Designing a minibinder for a transglycosylase SLT domain-containing protein

The starting design is a helical minibinder of 63 residues, modelled with its first and third helices against a transglycosylase SLT domain-containing protein from Pseudomonadota. All structures and changes in binding described here are computed predictions, not experimental observations.

Target sequence: MDLRHGTRTILGPLAFALFVAAGCTTQAPSAPIQALDSRALDIEARKNDVLRQLSECESGGTGESDRPIYGGRGAYVGRFQFSPRTVIGFVRDRDGRDLSYREAVALAHDHQQAAALAKYAIFERDAVSHWPLCNRKLGLDQQVAAIKSM

Starting binder sequence: QENDAELIPAWISEPERKDLYELYQKLSPKDRALFKEVMKNARSMSDKDYYSAIFYLHKKVDQ

Predicted complex (target, then binder):
């Protein structure tokens, strides 16, 4: 039993699978595919850096915390200081889903969902104007334009 | 309960109207009066003032 499913058999498929996953990225530079993957990763990293800067400016950046944060006497919510109207509008545009006020507040507090929505708003809907003070302070219009030219 | 266009102005989008209607149904009579005043002024209120008032009203029902 162990001889048929022994280390040799498992090592062979696992080694091939591991080699394919790692080796395909390093074995030969297939210029079009490798260039696109590397550029796409760089673009995503730059987008995420914009989000990090924005959240730090808006709320102090709170990291990966889902701790409730309110500004503007409750009118602005979470690390990105979304208004509930903004959340509802973008989720409807992105997903075709209608959120309640409470669901919009919960999304804005969730660090992963709020970051994904801000990323969508800024880079797919050119909506950096929803953050006018931090846009001005950080030069976000210019950073976004630079990323989109990549 | 009825979808009262007099209560919640027709220019307010459907997702927000649904949330506001559900909120109103849970409010005390005193807080319903405040809700109505907010709705009357909603078009002229800044988003900050409007959602500060909505936040306050939600706190009244969340206890």
């Amino acid at each position: 039993m162990d001889l048929r499913h022994g280390t040799r058999t498992i090592l062979g498929p696992l080694a091939f699978a591991l080699f394919v996953a790692a080796g395909c990225t390093t074995q030969a530079p297939s210029a079009p595919i490798q260039a696109l993957d590397s550029r796409a990763l760089d673009i995503e990293a730059r987008k995420n850096d914009v989000l990090r800067q924005l959240s730090e400016c808006e709320s102090g950046g709170t990291g990966e915390s889902d701790r409730p944060i309110y500004g503007g006497r409750g009118a602005y919510v979470g690390r990105f200081q979304f208004s509930p109207r903004t959340v509802i509008g973008f989720v409807r545009d992105r997903d075709g889903r209608d959120l309640s006020y409470r669901e919009a507040v919960a999304l804005a507090h969730d660090h992963q969902q709020a970051a994904a929505l801000a990323k969508y708003a800024i880079f797919e809907r050119d909506a950096v104007s929803h953050w006018p003070l931090c846009n001005r302070k950080l030069g976000l219009d210019q950073q976004v334009a630079a990323i989109k030219s990549m | 309960q009825e979808n009262d266009a007099e209560l919640i102005p027709a220019w307010i989008s459907e997702p927000e109207r649904k949330d506001l209607y559900e909120l109103y149904q849970k409010l005390s009579p005193k807080d319903r009066a405040l809700f109505k005043e907010v709705m009357k002024n909603a078009r002229s209120m800044s988003d900050k003032d409007y959602y500060s008032a909505i936040f306050y009203l939600h706190k009244k029902v969340d206890q």

Residues numbered 70 and above belong to the target here, and lower numbers to the binder. Helix 1 brings P15, E16 and D19 to the target's R85 and the stretch from D98 to Y101. Helix 3 runs along the loop from Y70 to Y76, sets Y51 against A75, P84 and R85, and rests I54 and H58 on Y101. E16 and D47 form salt bridges with R85, and D62 forms one with R102. Each new design is compared with the best so far, the working design.

The first design carries S52->R and F55->H. S52 hydrogen bonds to the backbone of G72 and R73, and F55 lies against Y70 and G74. Predicted affinity rises, and this becomes the working design. R52 keeps the bond to G72, despite sitting near the positive R73, and H55 keeps the old packing, while Y51 loses its contact with A75 and its bond to the R85 backbone. A smaller, more polar ring may suit this loop, but the contacts do not clearly explain the gain.

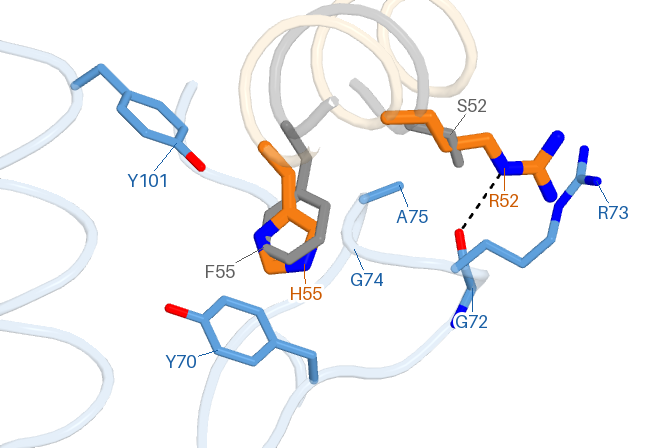
S52->R and F55->H beside Y70, G72, R73 and G74, with old side chains gray, new ones orange and target residues blue. These views use one predicted model apiece and draw its polar contacts as dashes; some don't hold up in repeat predictions, and the text doesn't count them.

Next come E16->I and Y51->F. In the working design, E16 hydrogen bonds to the Y101 backbone, and Y51 sits against P84, R85 and Y101. Predicted affinity falls sharply, and no reliable binding arrangement emerges. Both mutations remove a polar group, so lost hydrogen bonding is a plausible cause.

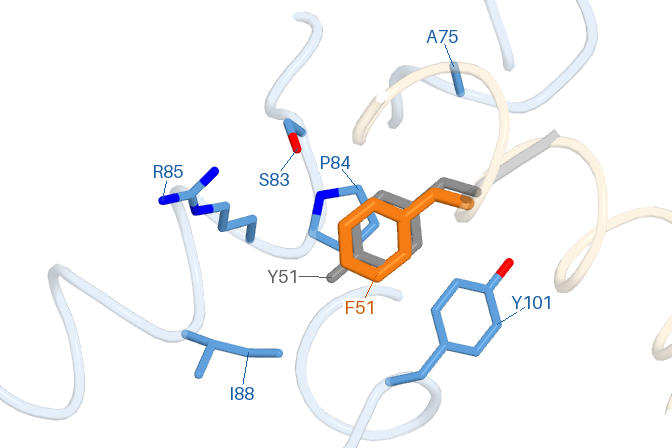
Y51->F near P84, R85 and Y101.

D19->T and K48->L alter an aspartate that hydrogen bonds to S100 and a lysine lying on A75 and Y76. The result is a large fall in predicted affinity, with the binder's placement uncertain. Threonine may lack the reach and charge to stand in for aspartate, though the leucine could also be responsible.

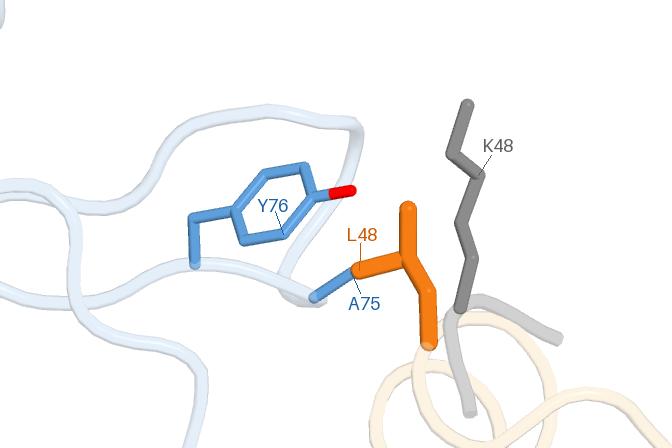
K48->L beside A75 and Y76.

With D47->I and Y51->A, the residues replaced are the salt-bridge partner of R85 and the tyrosine packed beside that arginine. Predicted affinity falls steeply, and the model cannot settle on a complex. R85 would lose both a countercharge and a broad ring to lean on.

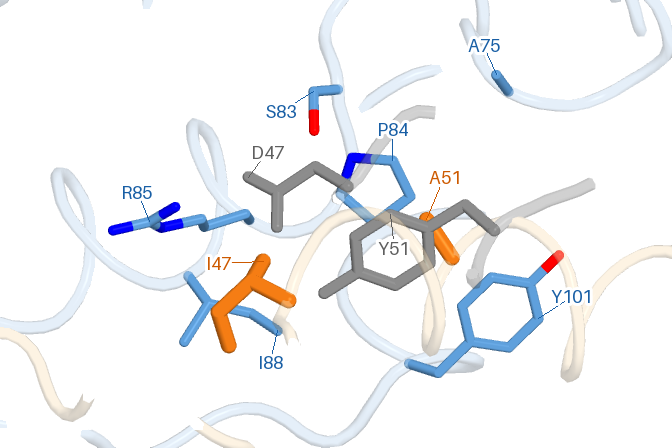
Y51->A and D47->I near P84, R85 and Y101.

Y51->K and I54->T change neighbours on helix 3 that both touch Y101. Here predicted affinity falls a long way, leaving no dependable structure. Lysine would bring positive charge near R85, and threonine offers less nonpolar surface than isoleucine.

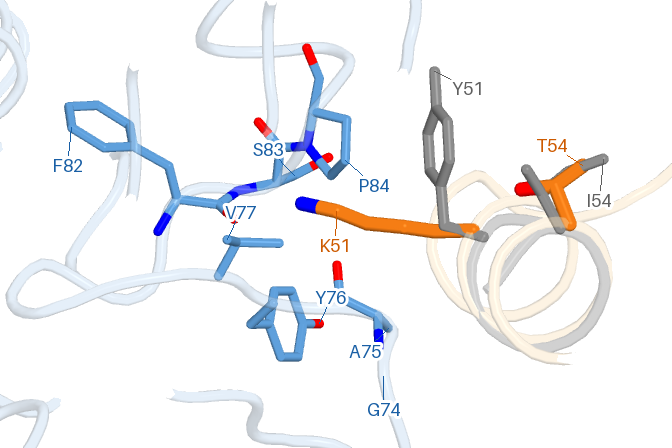
Y51->K and I54->T near A75, Y76 and P84.

The next design combines I54->M, at the contact with Y101, and D62->E, at the salt bridge with R102. Predicted affinity rises, and both mutations enter the working design. M54 stays on Y101, the H55 backbone gains a hydrogen bond to that tyrosine, and E16 now touches S100. E62 makes no lasting contact, so that salt bridge appears dispensable. Flexible methionine may let the helix settle better around Y101, although the two mutations are not tested separately.

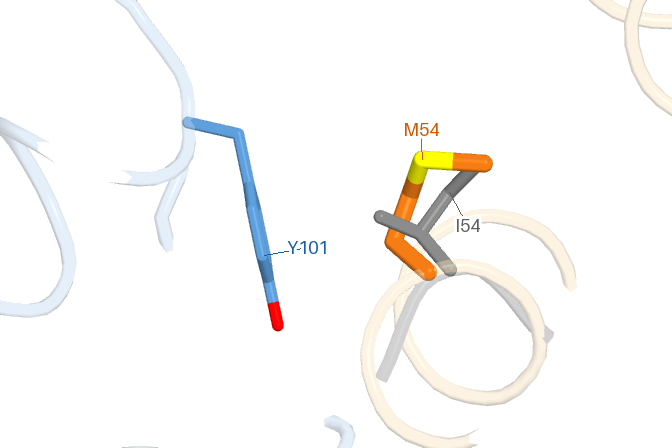
I54->M beside Y101.

R52->L and H58->E replace the arginine bonded to the G72 backbone and a histidine resting on Y101 and R102. A large fall in predicted affinity follows, without a trustworthy complex. Leucine's side chain cannot donate a hydrogen bond, and glutamate has no ring to lay against Y101.

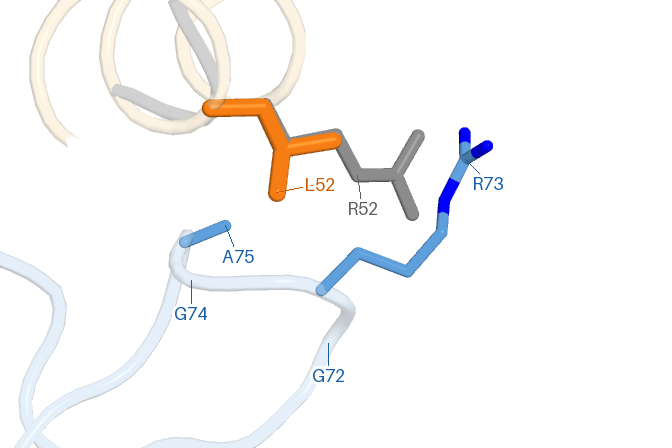
R52->L beside G72, R73 and G74.

Now consider Y51->H with H55->Y. Y51 packs against P84, R85 and Y101 and again bonds to the R85 backbone, while H55 covers Y70 and G74. Predicted affinity falls sharply, and the model is unsure where the binder goes. Ring size may matter: histidine reaches less far than tyrosine at 51, and tyrosine may crowd the loop at 55.

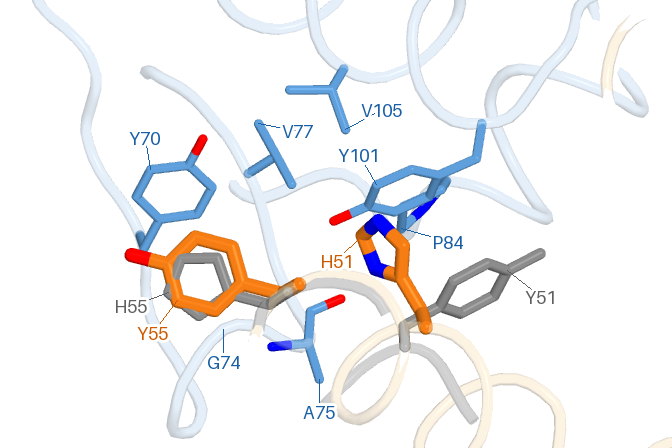
Y51->H and H55->Y near Y70, G74, P84 and Y101.

S28->G changes a loop residue with no regular target contact, and Y51->D changes the tyrosine against P84 and R85. Predicted affinity falls heavily, with no convincing arrangement. Losing the ring is the likelier cause, even with a charge that complements R85, though glycine could also loosen the binder.

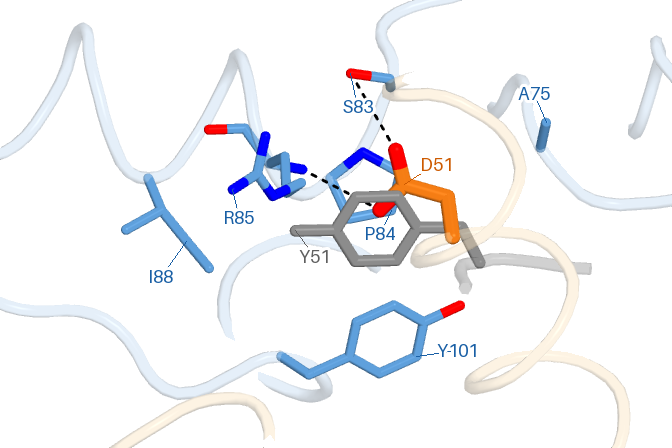
Y51->D near P84, R85 and Y101.

R52->E and H55->E replace the residues touching G72 and R73, and Y70 and G74, respectively. Again the fall in predicted affinity is large and the placement unresolved. Although R73 is positive, much of this loop presents backbone, whose carbonyl oxygens would make poor partners for carboxylates.

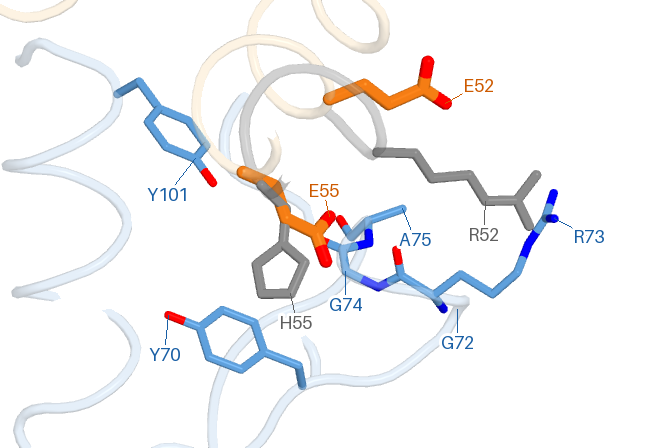
H55->E and R52->E beside Y70, G72, R73 and G74.

In E22->D and H58->F, the glutamate only grazes R102, and the histidine lies on Y101 and R102. Predicted affinity is about unchanged, so the working design stays. F58 keeps the same partners, while D22 has no consistent contact. Position 58 seems to need a flat surface more than histidine's polar atoms.

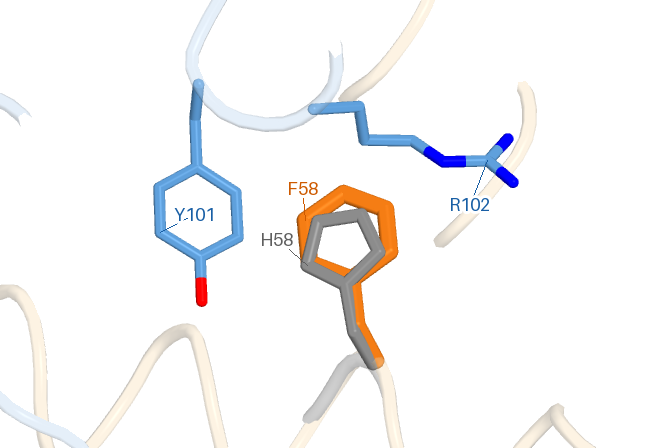
H58->F beside Y101 and R102.

D19->E lengthens an acid that bonds to S100 and by now forms a salt bridge with R102. Alongside it, R52->S restores the original residue at the contact with G72 and R73. Predicted affinity rises, giving a new working design. E19 keeps the S100 bond and trades the salt bridge for hydrogen bonds to the backbone of Y101 and R102. S52 still bonds to G72, D49 gains a salt bridge with R73, and P15 picks up L99. The extra length probably lets the acid reach the backbone, while removing arginine may relieve repulsion from R73. Either could account for the gain.

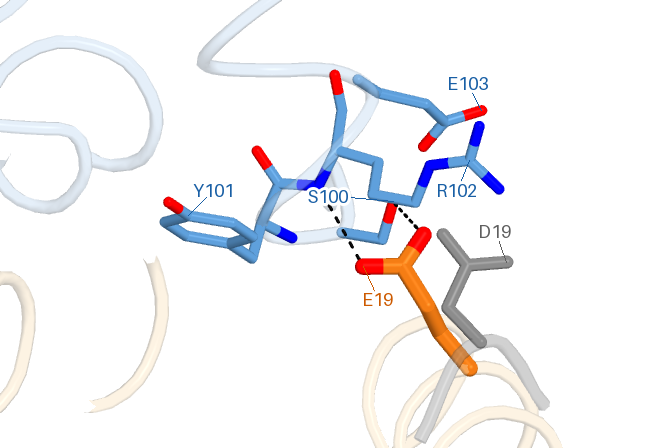
D19->E beside S100, Y101 and R102.

D49->E alters the new partner of R73, and Y51->L replaces the ring against A75, P84, R85 and Y101. Predicted affinity falls far, and no well-defined complex forms in the model. The acid keeps its charge, so suspicion rests mainly on leucine, which lacks tyrosine's flat shape and hydroxyl.

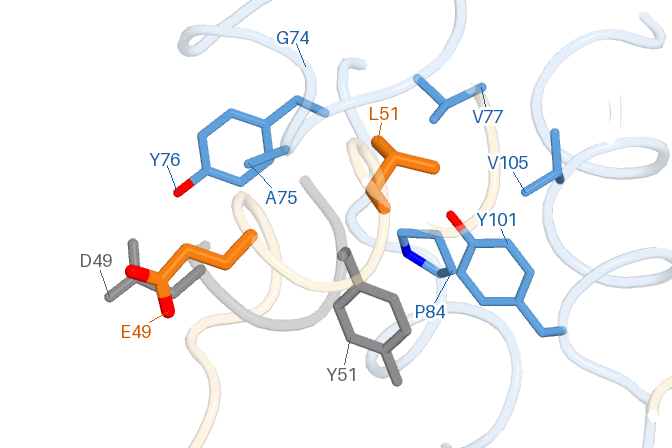
Y51->L and D49->E near A75, P84 and Y101.

E14->D shortens a residue that just brushes D98, while E19->F replaces the acid bonded to S100, Y101 and R102. There is a steep fall in predicted affinity, and the binder's position becomes doubtful. Phenylalanine cannot accept those hydrogen bonds, which is the likely cost.

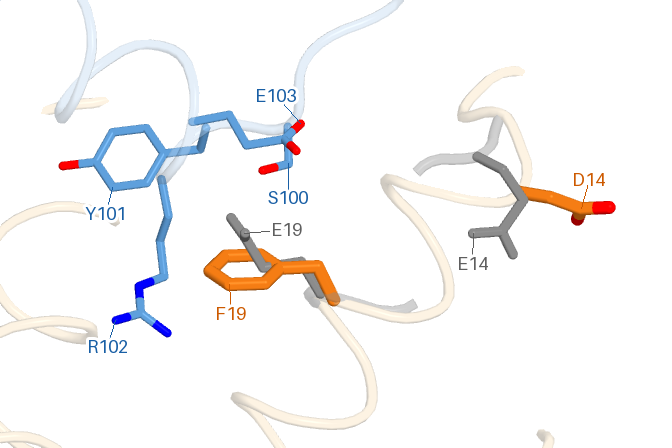
E19->F and E14->D near S100, Y101 and R102.

P15->L and E19->M involve the proline lying on D98, L99 and S100 and the same bonded glutamate. Predicted affinity falls greatly, with no credible placement. Methionine has roughly glutamate's reach without its carboxylate, suggesting that length is not enough, though losing proline may also reshape the start of helix 1.

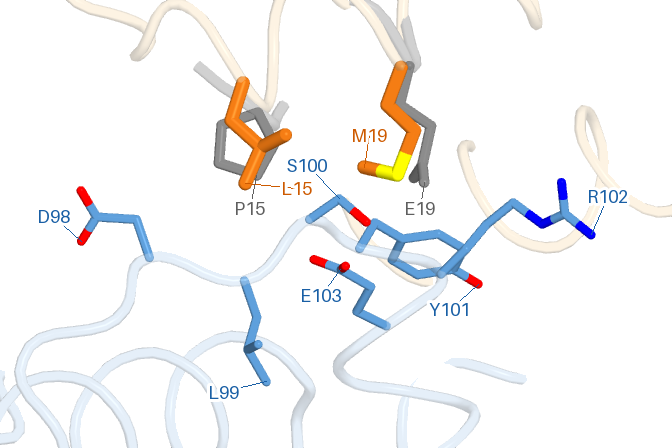
E19->M and P15->L along D98 to R102.

E19->R and S52->A change the hydrogen-bonding residues at S100 to R102 and at G72, respectively. Predicted affinity falls sharply, and the model finds no firm arrangement. Arginine would face the like charge of R102, and alanine lacks serine's hydroxyl.

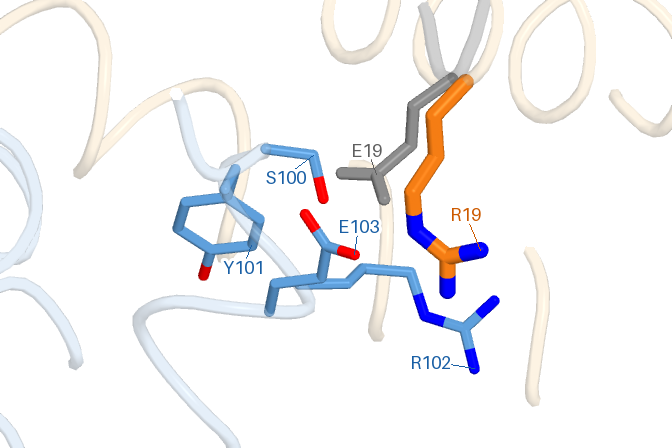
E19->R beside S100, Y101 and R102.

S52->A is also tried with E14->M, pairing the serine bonded to G72 with the glutamate at the edge of D98. The fall in predicted affinity is large. The binder shifts, neither new residue holds a contact, and P15 leaves L99 and S100. Since E14 contributes little contact, the missing hydroxyl is the more likely cause.

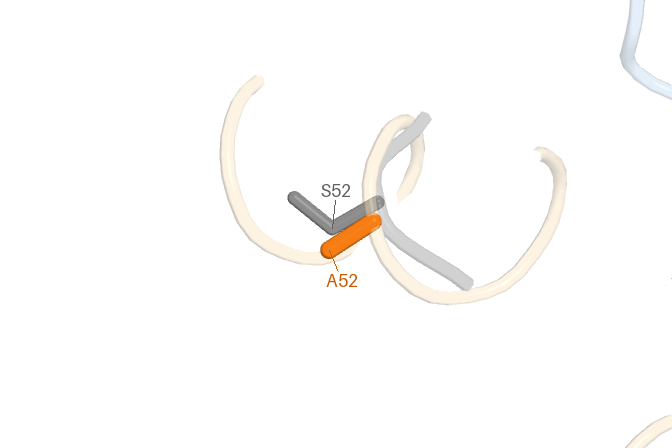
The binder's S52->A mutation in close-up.

E16->L replaces the glutamate bonded to the Y101 backbone, and K59->E reverses the charge of a lysine that scarcely reaches Y70. Predicted affinity falls a long way, leaving the complex uncertain. Like isoleucine earlier, leucine at 16 cannot make the side-chain hydrogen bond, though the charge reversal may contribute.

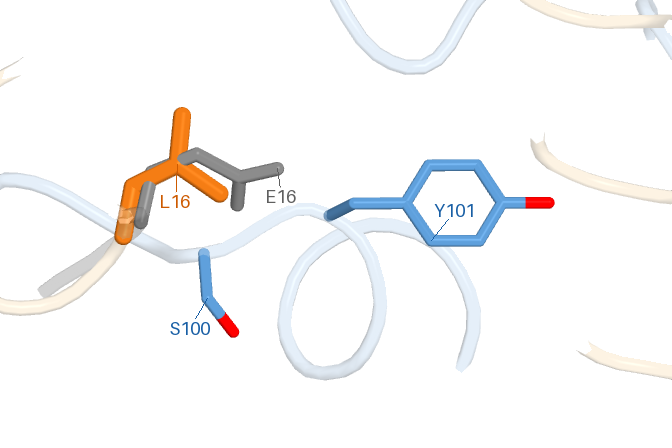
E16->L beside S100 and Y101.

E19->R with Y51->H replaces the acid at S100 to R102 and the tyrosine at P84 and R85. Predicted affinity falls steeply, again without a reliable structure. Each mutation has already appeared in a design that fared poorly, and like charge and a shorter ring remain plausible reasons.

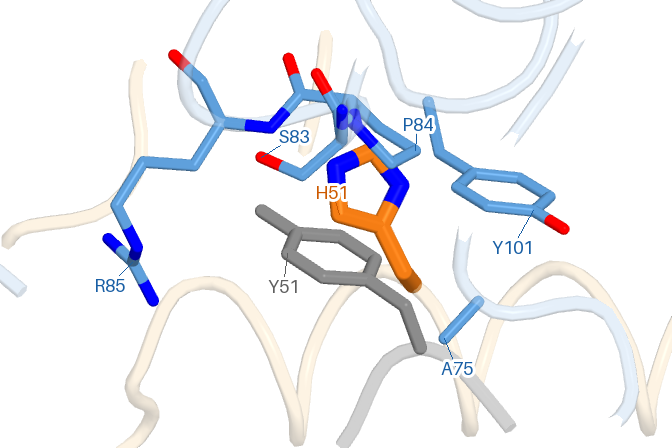
Y51->H near P84, R85 and Y101.

The best design overall is therefore the working design reached with D19->E and R52->S. It differs from the start by D19->E, I54->M, F55->H and D62->E, and its predicted affinity is far higher, with a confidently modelled interface.

Final binder sequence: QENDAELIPAWISEPERKELYELYQKLSPKDRALFKEVMKNARSMSDKDYYSAMHYLHKKVEQ

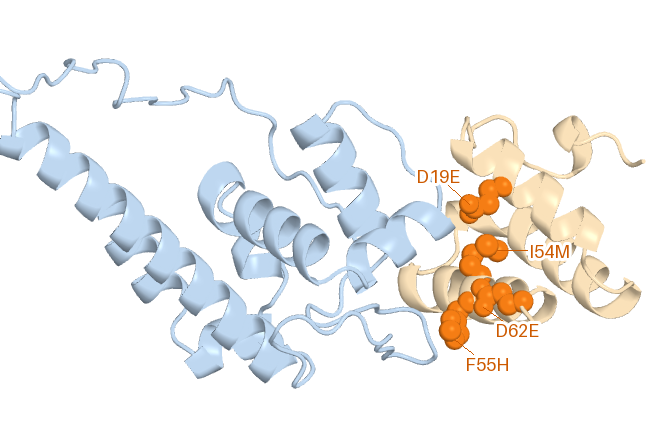
The final complex, with the target pale blue, the binder pale orange and side chains that differ from the start as orange spheres.

Because mutations come in pairs, the lessons for individual positions are inferences. The predictions favor tyrosine at binder position 51, against the target's A75, P84, R85 and Y101, as every design replacing it fares much worse. On helix 1, they favor proline at 15 and acids at 16 and 19, where glutamates bond to the backbone around Y101. On helix 3, they favor a hydrogen-bond donor such as serine at 52 for the G72 backbone, methionine at 54, histidine at 55, and histidine or phenylalanine at 58, with aspartates at 47 and 49 meeting R85 and R73.

The predictions argue against nonpolar side chains at 16, 19 and 52, and against positive charge at 19. They also discourage adding acids simply because arginines are nearby, since designs with an acid at 51, 52, 55 or 58 all show large falls in predicted affinity.